Minibinder mutations against the damage-inducible protein DinB

The target is the damage-inducible protein DinB from Heyndrickxia ginsengihumi, or possibly one domain of it. Its site is a mostly helical surface where methionine and leucine side chains lie among lysines. All structures and all gains or losses in binding described here are computed predictions, with no experiment to confirm them.

Target sequence: MNELAKQLVRYHIWANQQLISHLKTLPSELFHTKVESVFPTLAETFGHIISVDYVWLSRINKEKPSKIQKWTFQTVAEVEKALSELKMKYKLMFQKEDDITRMVSYKNTKGELFTQTLFELIQHIVNHGTYHRGNLAAMIRQLGYQGTSTDYITFLRIQNS

Starting minibinder, 63 residues: MSRRELSSAELRELARELAEMVREDNDGEFTEEQFEALIDLAKQYFSPAETAELRAFLEEERR

A model of the two together, with the target as the first chain:
């Protein structure tokens, strides 16, 4: 069970890194070019993925009362730096977590109390990221550029080489 | 509350892995700035005693 949760997080990080690497090959102005989507730019869409990761990690770690932060990124390099920090946070979390079925309590932005297993929150983080990476892929195509694969099966094939 | 403490051996292995991760993302370099940032992150997860020991092992890895 714990190894499956680690695999999901490795996938999540890999998938974000694939898109970062791909965006670095594209004209830098595309990062802030408006596209008709859930969020109006690649920067805001990636910012949402990153901010949600930070919010959940803070809830899991029982730090300050969680607040949803809106990450505003000017460059792909800034997203890359944030992802590098998140990668370290996930590594540290798994060093301290013995039981992914432990219950995590948190309050939403309305102050309502919820409780989920750690594994369910990890699943949410990865599913949330996958949802918005789909938006990024569609936006890149609308901007006239080819995408890159972030399919889970692609990750598994590389891992197994 | 339910989180366990790591042994010295586990902290040493963690330091080696963290240094590898930093170098992978930074063209083989592990700068003083990155070291201090990593210790600041570690304080969020570990006791002061664990953090002090992790710091010592990370210093060894920067050599």
């Amino acid at each position: 069970m714990n190894e499956l949760a680690k695999q999901l997080v490795r996938y999540h990080i890999w998938a974000n890194q694939q898109l970062i690497s791909h965006l670095k090959t594209l004209p830098s102005e595309l990062f802030h070019t408006k596209v008709e989507s859930v969020f109006p730019t690649l920067a805001e869409t990636f910012g949402h993925i990153i901010s949600v990761d930070y919010v959940w990690l803070s809830r899991i770690n029982k730090e300050k009362p969680s607040k949803i932060q809106k990450w505003t990124f000017q460059t792909v390099a800034e997203v890359e730096k944030a992802l590098s920090e998140l990668k370290m946070k996930y590594k540290l979390m798994f060093q301290k977590e013995d039981d992914i079925t432990r219950m995590v309590s948190y309050k939403n932005t309305k102050g309502e109390l919820f409780t989920q297993t750690l594994f369910e929150l990890i699943q949410h983080i990865v599913n949330h990221g996958t949802y918005h990476r789909g938006n990024l892929a569609a936006m890149i195509r609308q901007l006239g550029y080819q995408g890159t694969s972030t399919d889970y099966i692609t990750f598994l094939r590389i891992q197994n080489s | 509350m339910s989180r366990r403490e790591l042994s010295s051996a586990e902290l040493r292995e963690l330091a080696r892995e963290l240094a590898e991760m930093v170098r992978e993302d930074n063209d083989g370099e592990f700068t003083e700035e990155q070291f201090e940032a990593l210790i600041d992150l570690a304080k969020q997860y570990f006791s002061p005693a664990e953090t002090a020991e992790l710091r010592a092992f990370l210093e060894e890895e920067r050599r």

At the start, binder L18, M21, L38, Y45 and F46 cover the hydrophobic patch of target M88, L92 and M93. Around it, binder E17, D25 and E50 form salt bridges with target K91, K87 and K96, respectively. Each mutant is made from the running best binder, initially the starting design, and compared with it.

1. E17->K underperforms in silico. In helix 1, E17 both lies against target K91 and forms a salt bridge with it. Lysine keeps the packing but cannot pair with another positive charge, which probably accounts for the loss.

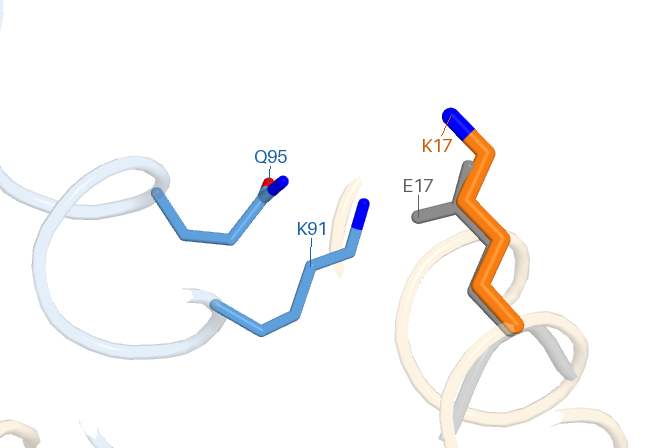
E17->K near target K91 and Q95, with the old side chain in gray, the new one in orange and target residues in blue. Throughout, dashed lines are the polar contacts of just the one model drawn; the text follows the consensus of the predictions, so the two can differ.

2. Y45->R is expected to be a weaker binder. The helix 2 tyrosine rests against target N61, K89, L92 and M93. The mutant cannot be placed reliably, but a flexible cation is plausibly a poor substitute for a ring between hydrophobic residues and a lysine.

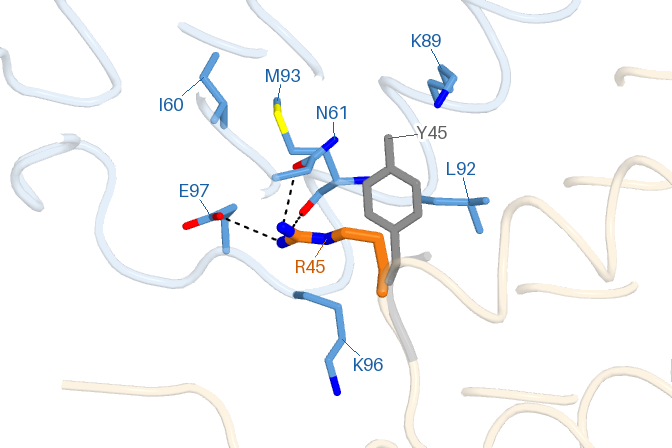
Y45->R with target N61, K89, L92 and M93.

3. With E5->R + L14->F + L41->Q, the modelled interface deteriorates sharply. Beforehand, loop residue E5 only grazes target K96, L14 in helix 1 meets target K91 and Q95, and L41 in helix 2 meets target E85 and K89. The new contacts are uncertain, and no single mutation can be blamed.

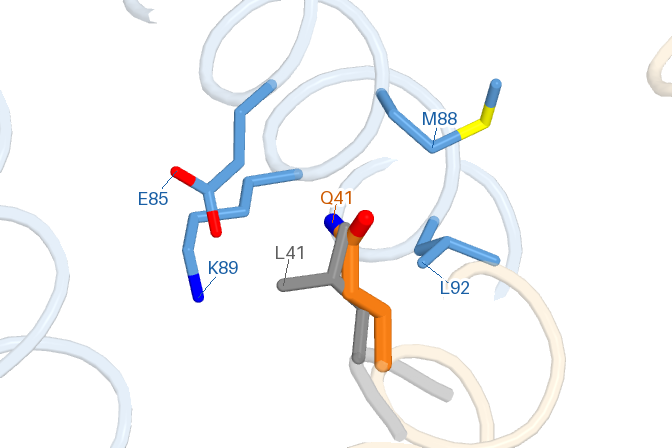
L41->Q beside target E85, M88, K89 and L92.

4. L14->M + E17->A is expected to hurt greatly. Both original helix 1 residues touch target K91. No dependable model of the complex emerges, but alanine cannot keep the salt bridge, and the more flexible methionine may loosen the packing beside it.

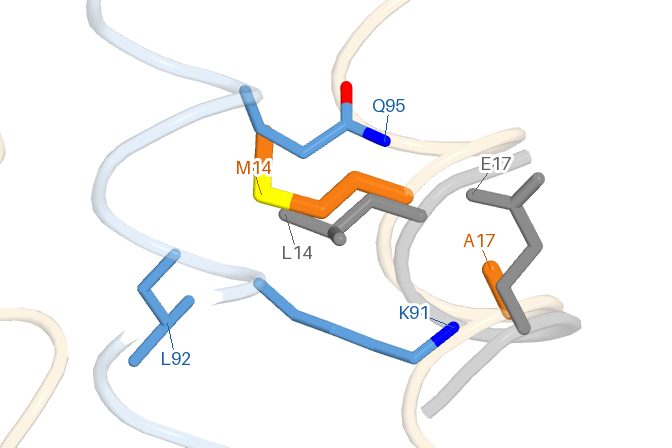
L14->M + E17->A facing target K91, L92 and Q95.

5. R3->I + L14->A + L18->F underperforms in silico. Loop residue R3 originally contacts target K96, while in helix 1, L14 contacts target K91 and Q95 and L18 contacts target L92. Shrinking one leucine and enlarging the other may spoil the fit, though the resulting arrangement is unclear.

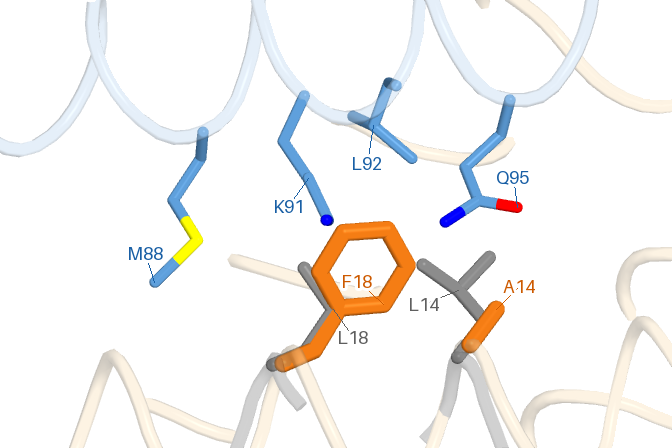
L14->A + L18->F with target M88, K91, L92 and Q95.

6. M21->W + F46->E is expected to be a far weaker binder. M21 in helix 1 lies across target K87, M88 and K91, and loop residue F46 lies on target L92 and K96. The mutant's position is unresolved; added bulk at 21 or a charge beside the target leucine could be responsible.

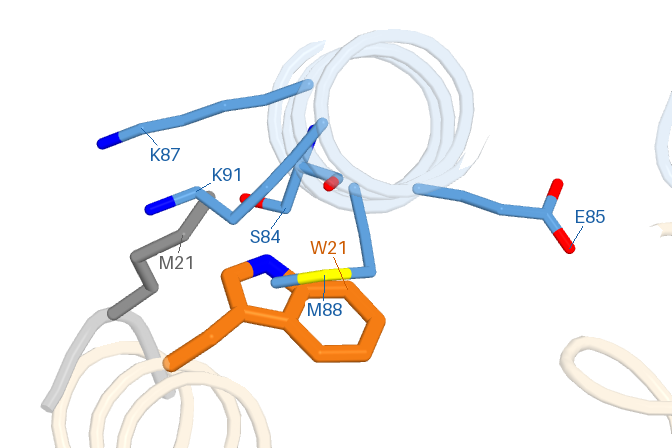
M21->W near target S84, K87, M88 and K91.

7. L38->F is expected to hurt. The helix 2 leucine sits against target M88, and the phenylalanine's contacts cannot be assigned. Since both residues are hydrophobic, the likelier problem is the size or flat shape of the ring.

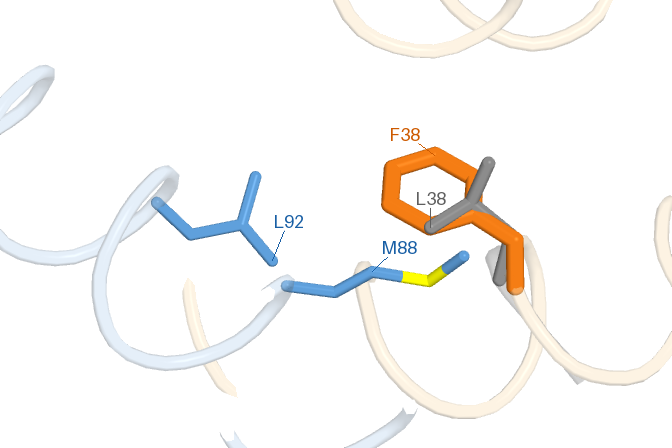
L38->F beside target M88 and L92.

8. E17->N + M21->V underperforms by a wide margin in silico. Asparagine lacks the charge that pairs with target K91, and valine is probably too short to span target K87, M88 and K91 as methionine does. Both are also less favorable in a helix, but without a trustworthy pose these remain inferences.

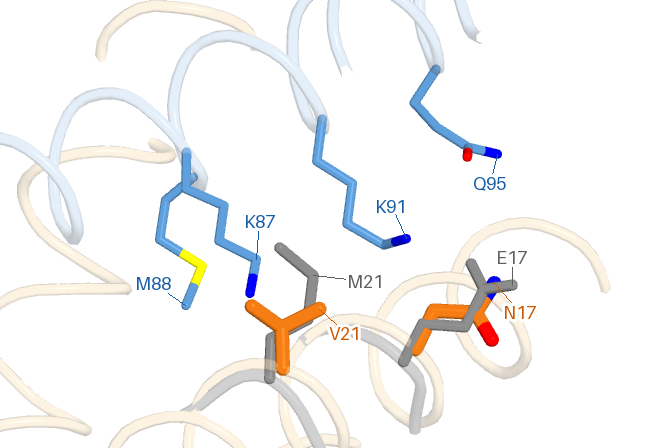
E17->N + M21->V with target K87, M88, K91 and Q95.

9. With R3->I + L38->E, the modelled interface deteriorates severely. The mutations replace the arginine on target K96 and the leucine on target M88, leaving no clear binding mode. A carboxylate in a hydrophobic contact is a plausible cause, although R3->I is never tested alone.

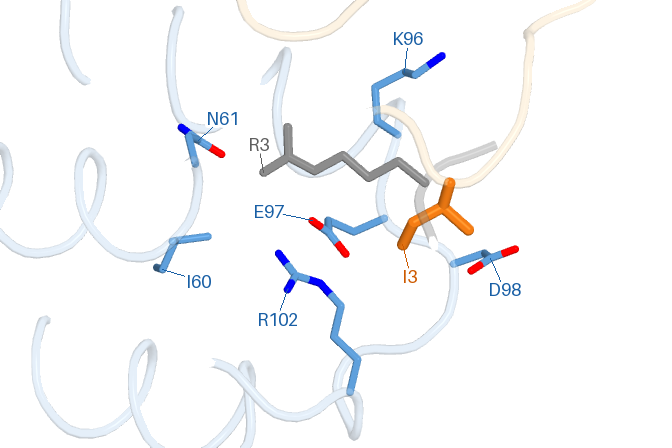
R3->I near target N61, K96, E97 and R102.

10. Y45->H + E50->N is expected to be a much weaker binder. Histidine offers a smaller, more polar ring to target L92 and M93, and asparagine in helix 3 cannot keep the E50 salt bridge to target K96. Either could matter, and the mutant's contacts are not reliably predicted.

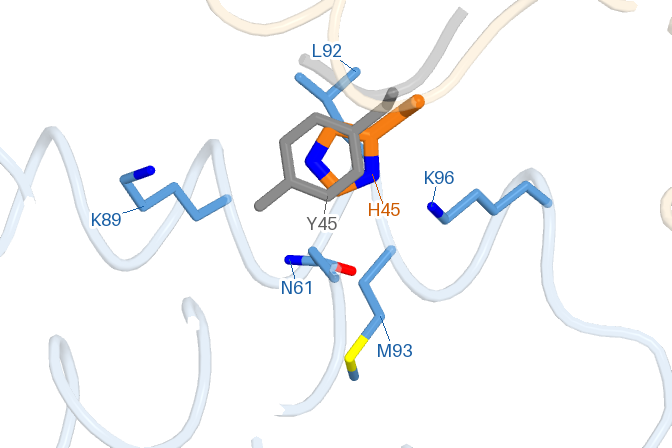
Y45->H with target N61, K89, L92, M93 and K96.

11. E17->R underperforms in silico. The salt bridge gives way to a positive charge close to target K91. Elsewhere, binder Y45 gains a hydrogen bond to target N61 as the Q44 backbone loses one, and binder R4 leaves target D98. Together with E17->K, this suggests that the negative charge matters at position 17.

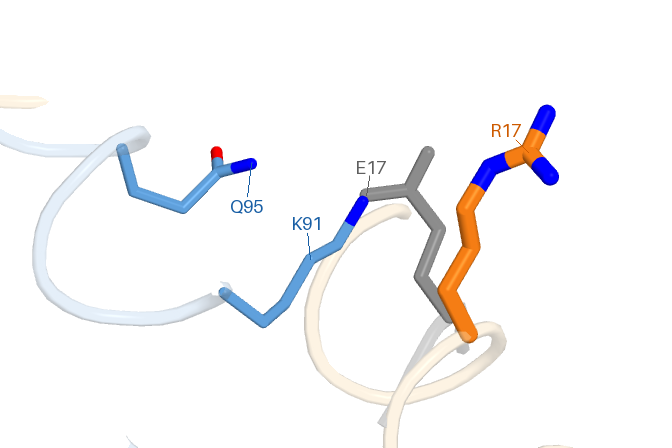
E17->R facing target K91 and Q95.

12. F46->L outperforms by a wide margin in silico and becomes the running best. Phenylalanine touches target L92 and K96, whereas leucine keeps only K96. Binder R3, L6 and V22 gain contacts with target E97, K96 and M88, respectively, while binder L18 loses target L92. The smaller loop residue may let the binder settle differently, since its own contacts do not explain the gain.

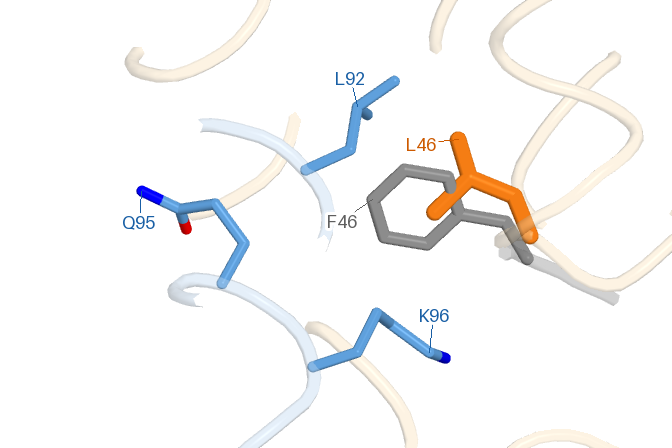
F46->L beside target L92, Q95 and K96.

13. S2->H + L41->I is expected to help, and both mutations are carried forward. Loop position 2 trades a glancing contact with target K96 for one with target R102. L41, which in the running best touches target E85, M88, K89 and L92, gives way to an isoleucine touching only E85 and M88. Binder L38 picks up target M88, and binder A42 and L46 pick up target L92. Closer seating on the hydrophobic patch may be the reason, though neither mutation is isolated.

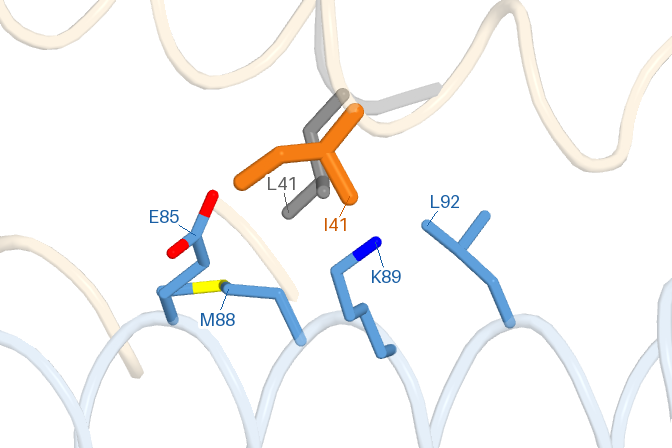
L41->I with target E85, M88, K89 and L92.

14. With M1->S + R3->G + Q44->L, the modelled interface improves, giving a new running best. Position 1 has no lasting target contact either way. R3 has a hydrogen bond to target N61, packing with N61 and K96 and a salt bridge to target E97, but lies near the like charge of target R102; glycine merely brushes K96. In helix 2, L44 keeps the backbone hydrogen bond to target N61 and exchanges a hydrogen bond to target K89 for packing against target E63. Relieved repulsion or the new packing may outweigh the lost polar contacts, but the effects cannot be separated.

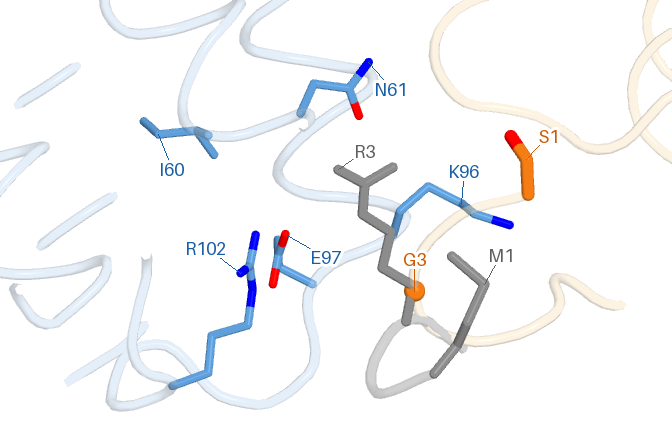
M1->S + R3->G with target N61, K96, E97 and R102.

15. E5->D + Y45->F + L46->E is expected to hurt badly. E5 is marginal to the interface, Y45 loses its hydroxyl, and an acid replaces the leucine on target L92 and K96. The bound arrangement is uncertain. Glutamate at 46 also appears in mutant 6, which makes it a suspect, though neither case isolates it.

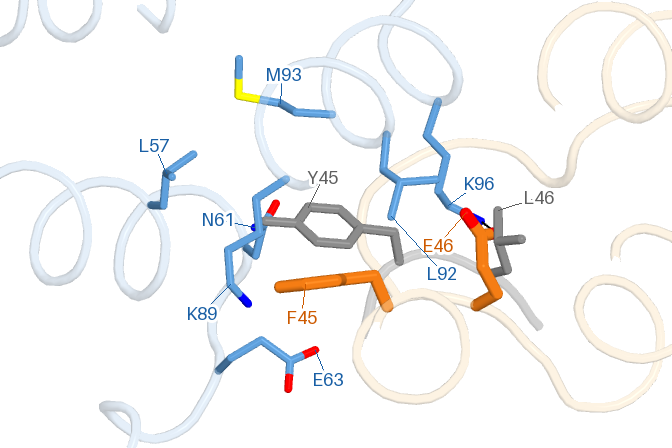
Y45->F + L46->E near target N61, K89, L92, M93 and K96.

16. M21->W, now on its own, is expected to be a weaker binder. Tryptophan reaches the same target residues as methionine, K87, M88 and K91, but binder E17 and L18 lose their packing against K91. The bulky ring seems to keep its place at the expense of its helix 1 neighbors.

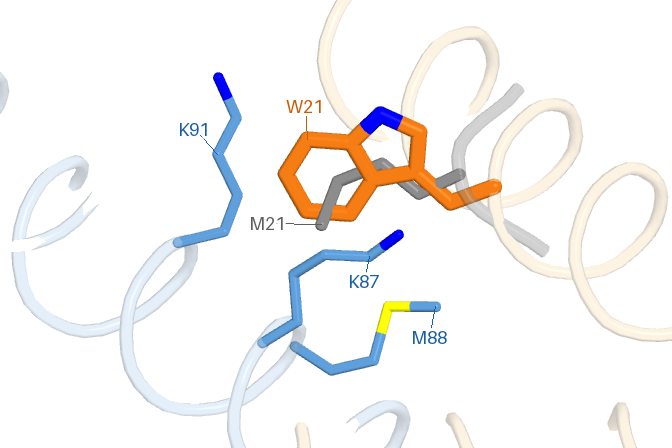
M21->W facing target K87, M88 and K91.

17. E50->Q underperforms heavily in silico. The salt bridge to target K96 dwindles to a faint contact, and binder L46 comes off target L92. Glutamine is nearly the same size as glutamate, so the charge is probably what anchors this part of the binder.

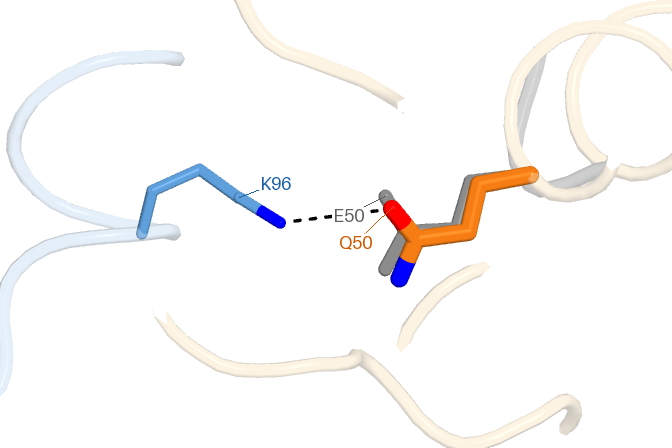
E50->Q beside target K96.

18. With L18->W + L38->I, the modelled interface deteriorates greatly. Position 18 moves from target K91 to M88 and L92, while position 38 stays on target M88. Binder E17 and M21 lose their packing with target K91, and binder D25 loses its salt bridge to target K87 and approaches the like charge of target E80. The pattern suggests a displaced helix 1, though either mutation may contribute.

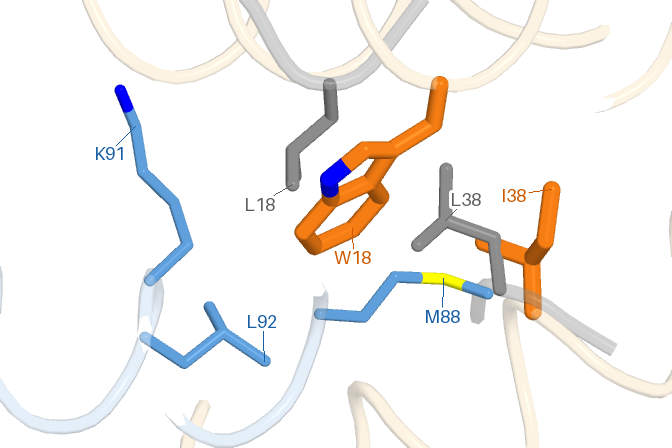
L18->W + L38->I with target M88, K91 and L92.

19. I41->K + L46->W + E50->R is expected to be a far weaker binder. Lysine replaces the isoleucine on target E85 and M88, a large ring replaces the leucine on target L92 and K96, and the charge paired with K96 is reversed. No reliable pose results, but added positive charge probably suits this lysine-rich surface poorly.

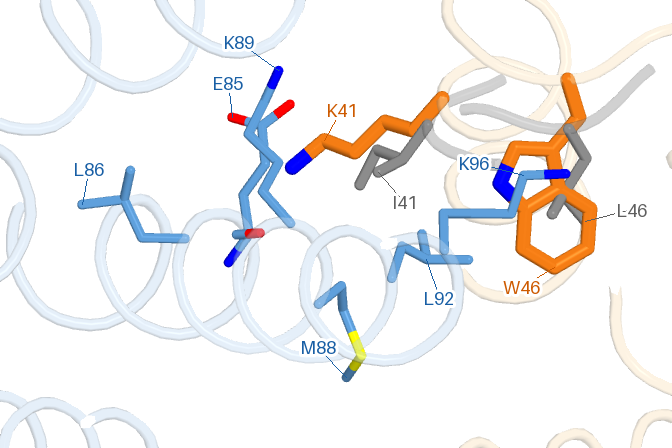
I41->K + L46->W, laid onto the running best's pose, with target E85, M88, K89, L92 and K96.

The overall best is mutant 14, which carries M1->S + S2->H + R3->G + L41->I + Q44->L + F46->L relative to the starting design and far outperforms it in silico. Its interface is predicted with confidence.

Final sequence: SHGRELSSAELRELARELAEMVREDNDGEFTEEQFEALIDIAKLYLSPAETAELRAFLEEERR

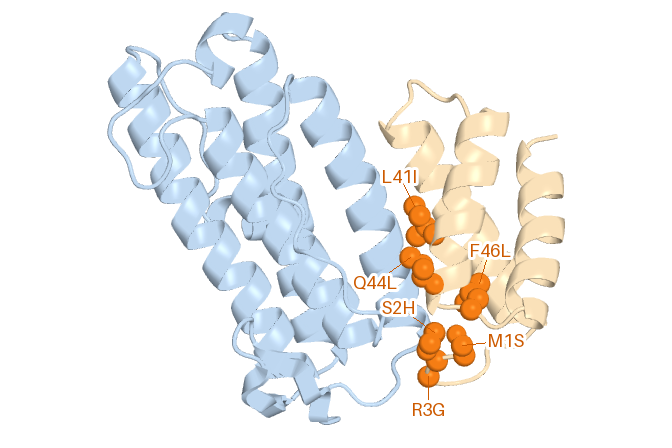
The whole final complex, with the target in pale blue, the binder in pale orange and side chains that differ from the start as orange spheres.

On this target, the predictions favor a hydrophobic center bordered by acids that meet the target's lysines. Binder E50 pairs with target K96 and binder E17 with target K91, and single mutations support keeping both negative. Binder D25 pairs with target K87 and hydrogen bonds to target S84, although it is never varied.

In the center, the predictions favor medium-sized, nonaromatic side chains: binder M21, L38 and I41 around target M88, binder L46 on target L92 and K96, and binder L14 and L18 along target K91. Leucine in place of phenylalanine at 46 is the one gain traced to a single mutation. Position 45 keeps its aromatic tyrosine, spanning target N61, K89, L92 and M93. At the edges, binder L44 meets target N61 and E63, and binder H2, R4 and L6 engage target Q95, K96 and D98, partly through backbone hydrogen bonds. S1, H2, G3, I41 and L44 are supported only as parts of combinations.

The predictions disfavor a positive charge at 17, arginine at 45, loss of the acid at 50, and larger aromatic residues at 21, 38 and 46. With less certainty, because the evidence comes from combined mutations, they also disfavor aromatic residues at 18, replacement of the leucine at 14, and polar or charged residues at 38, 41 and 46.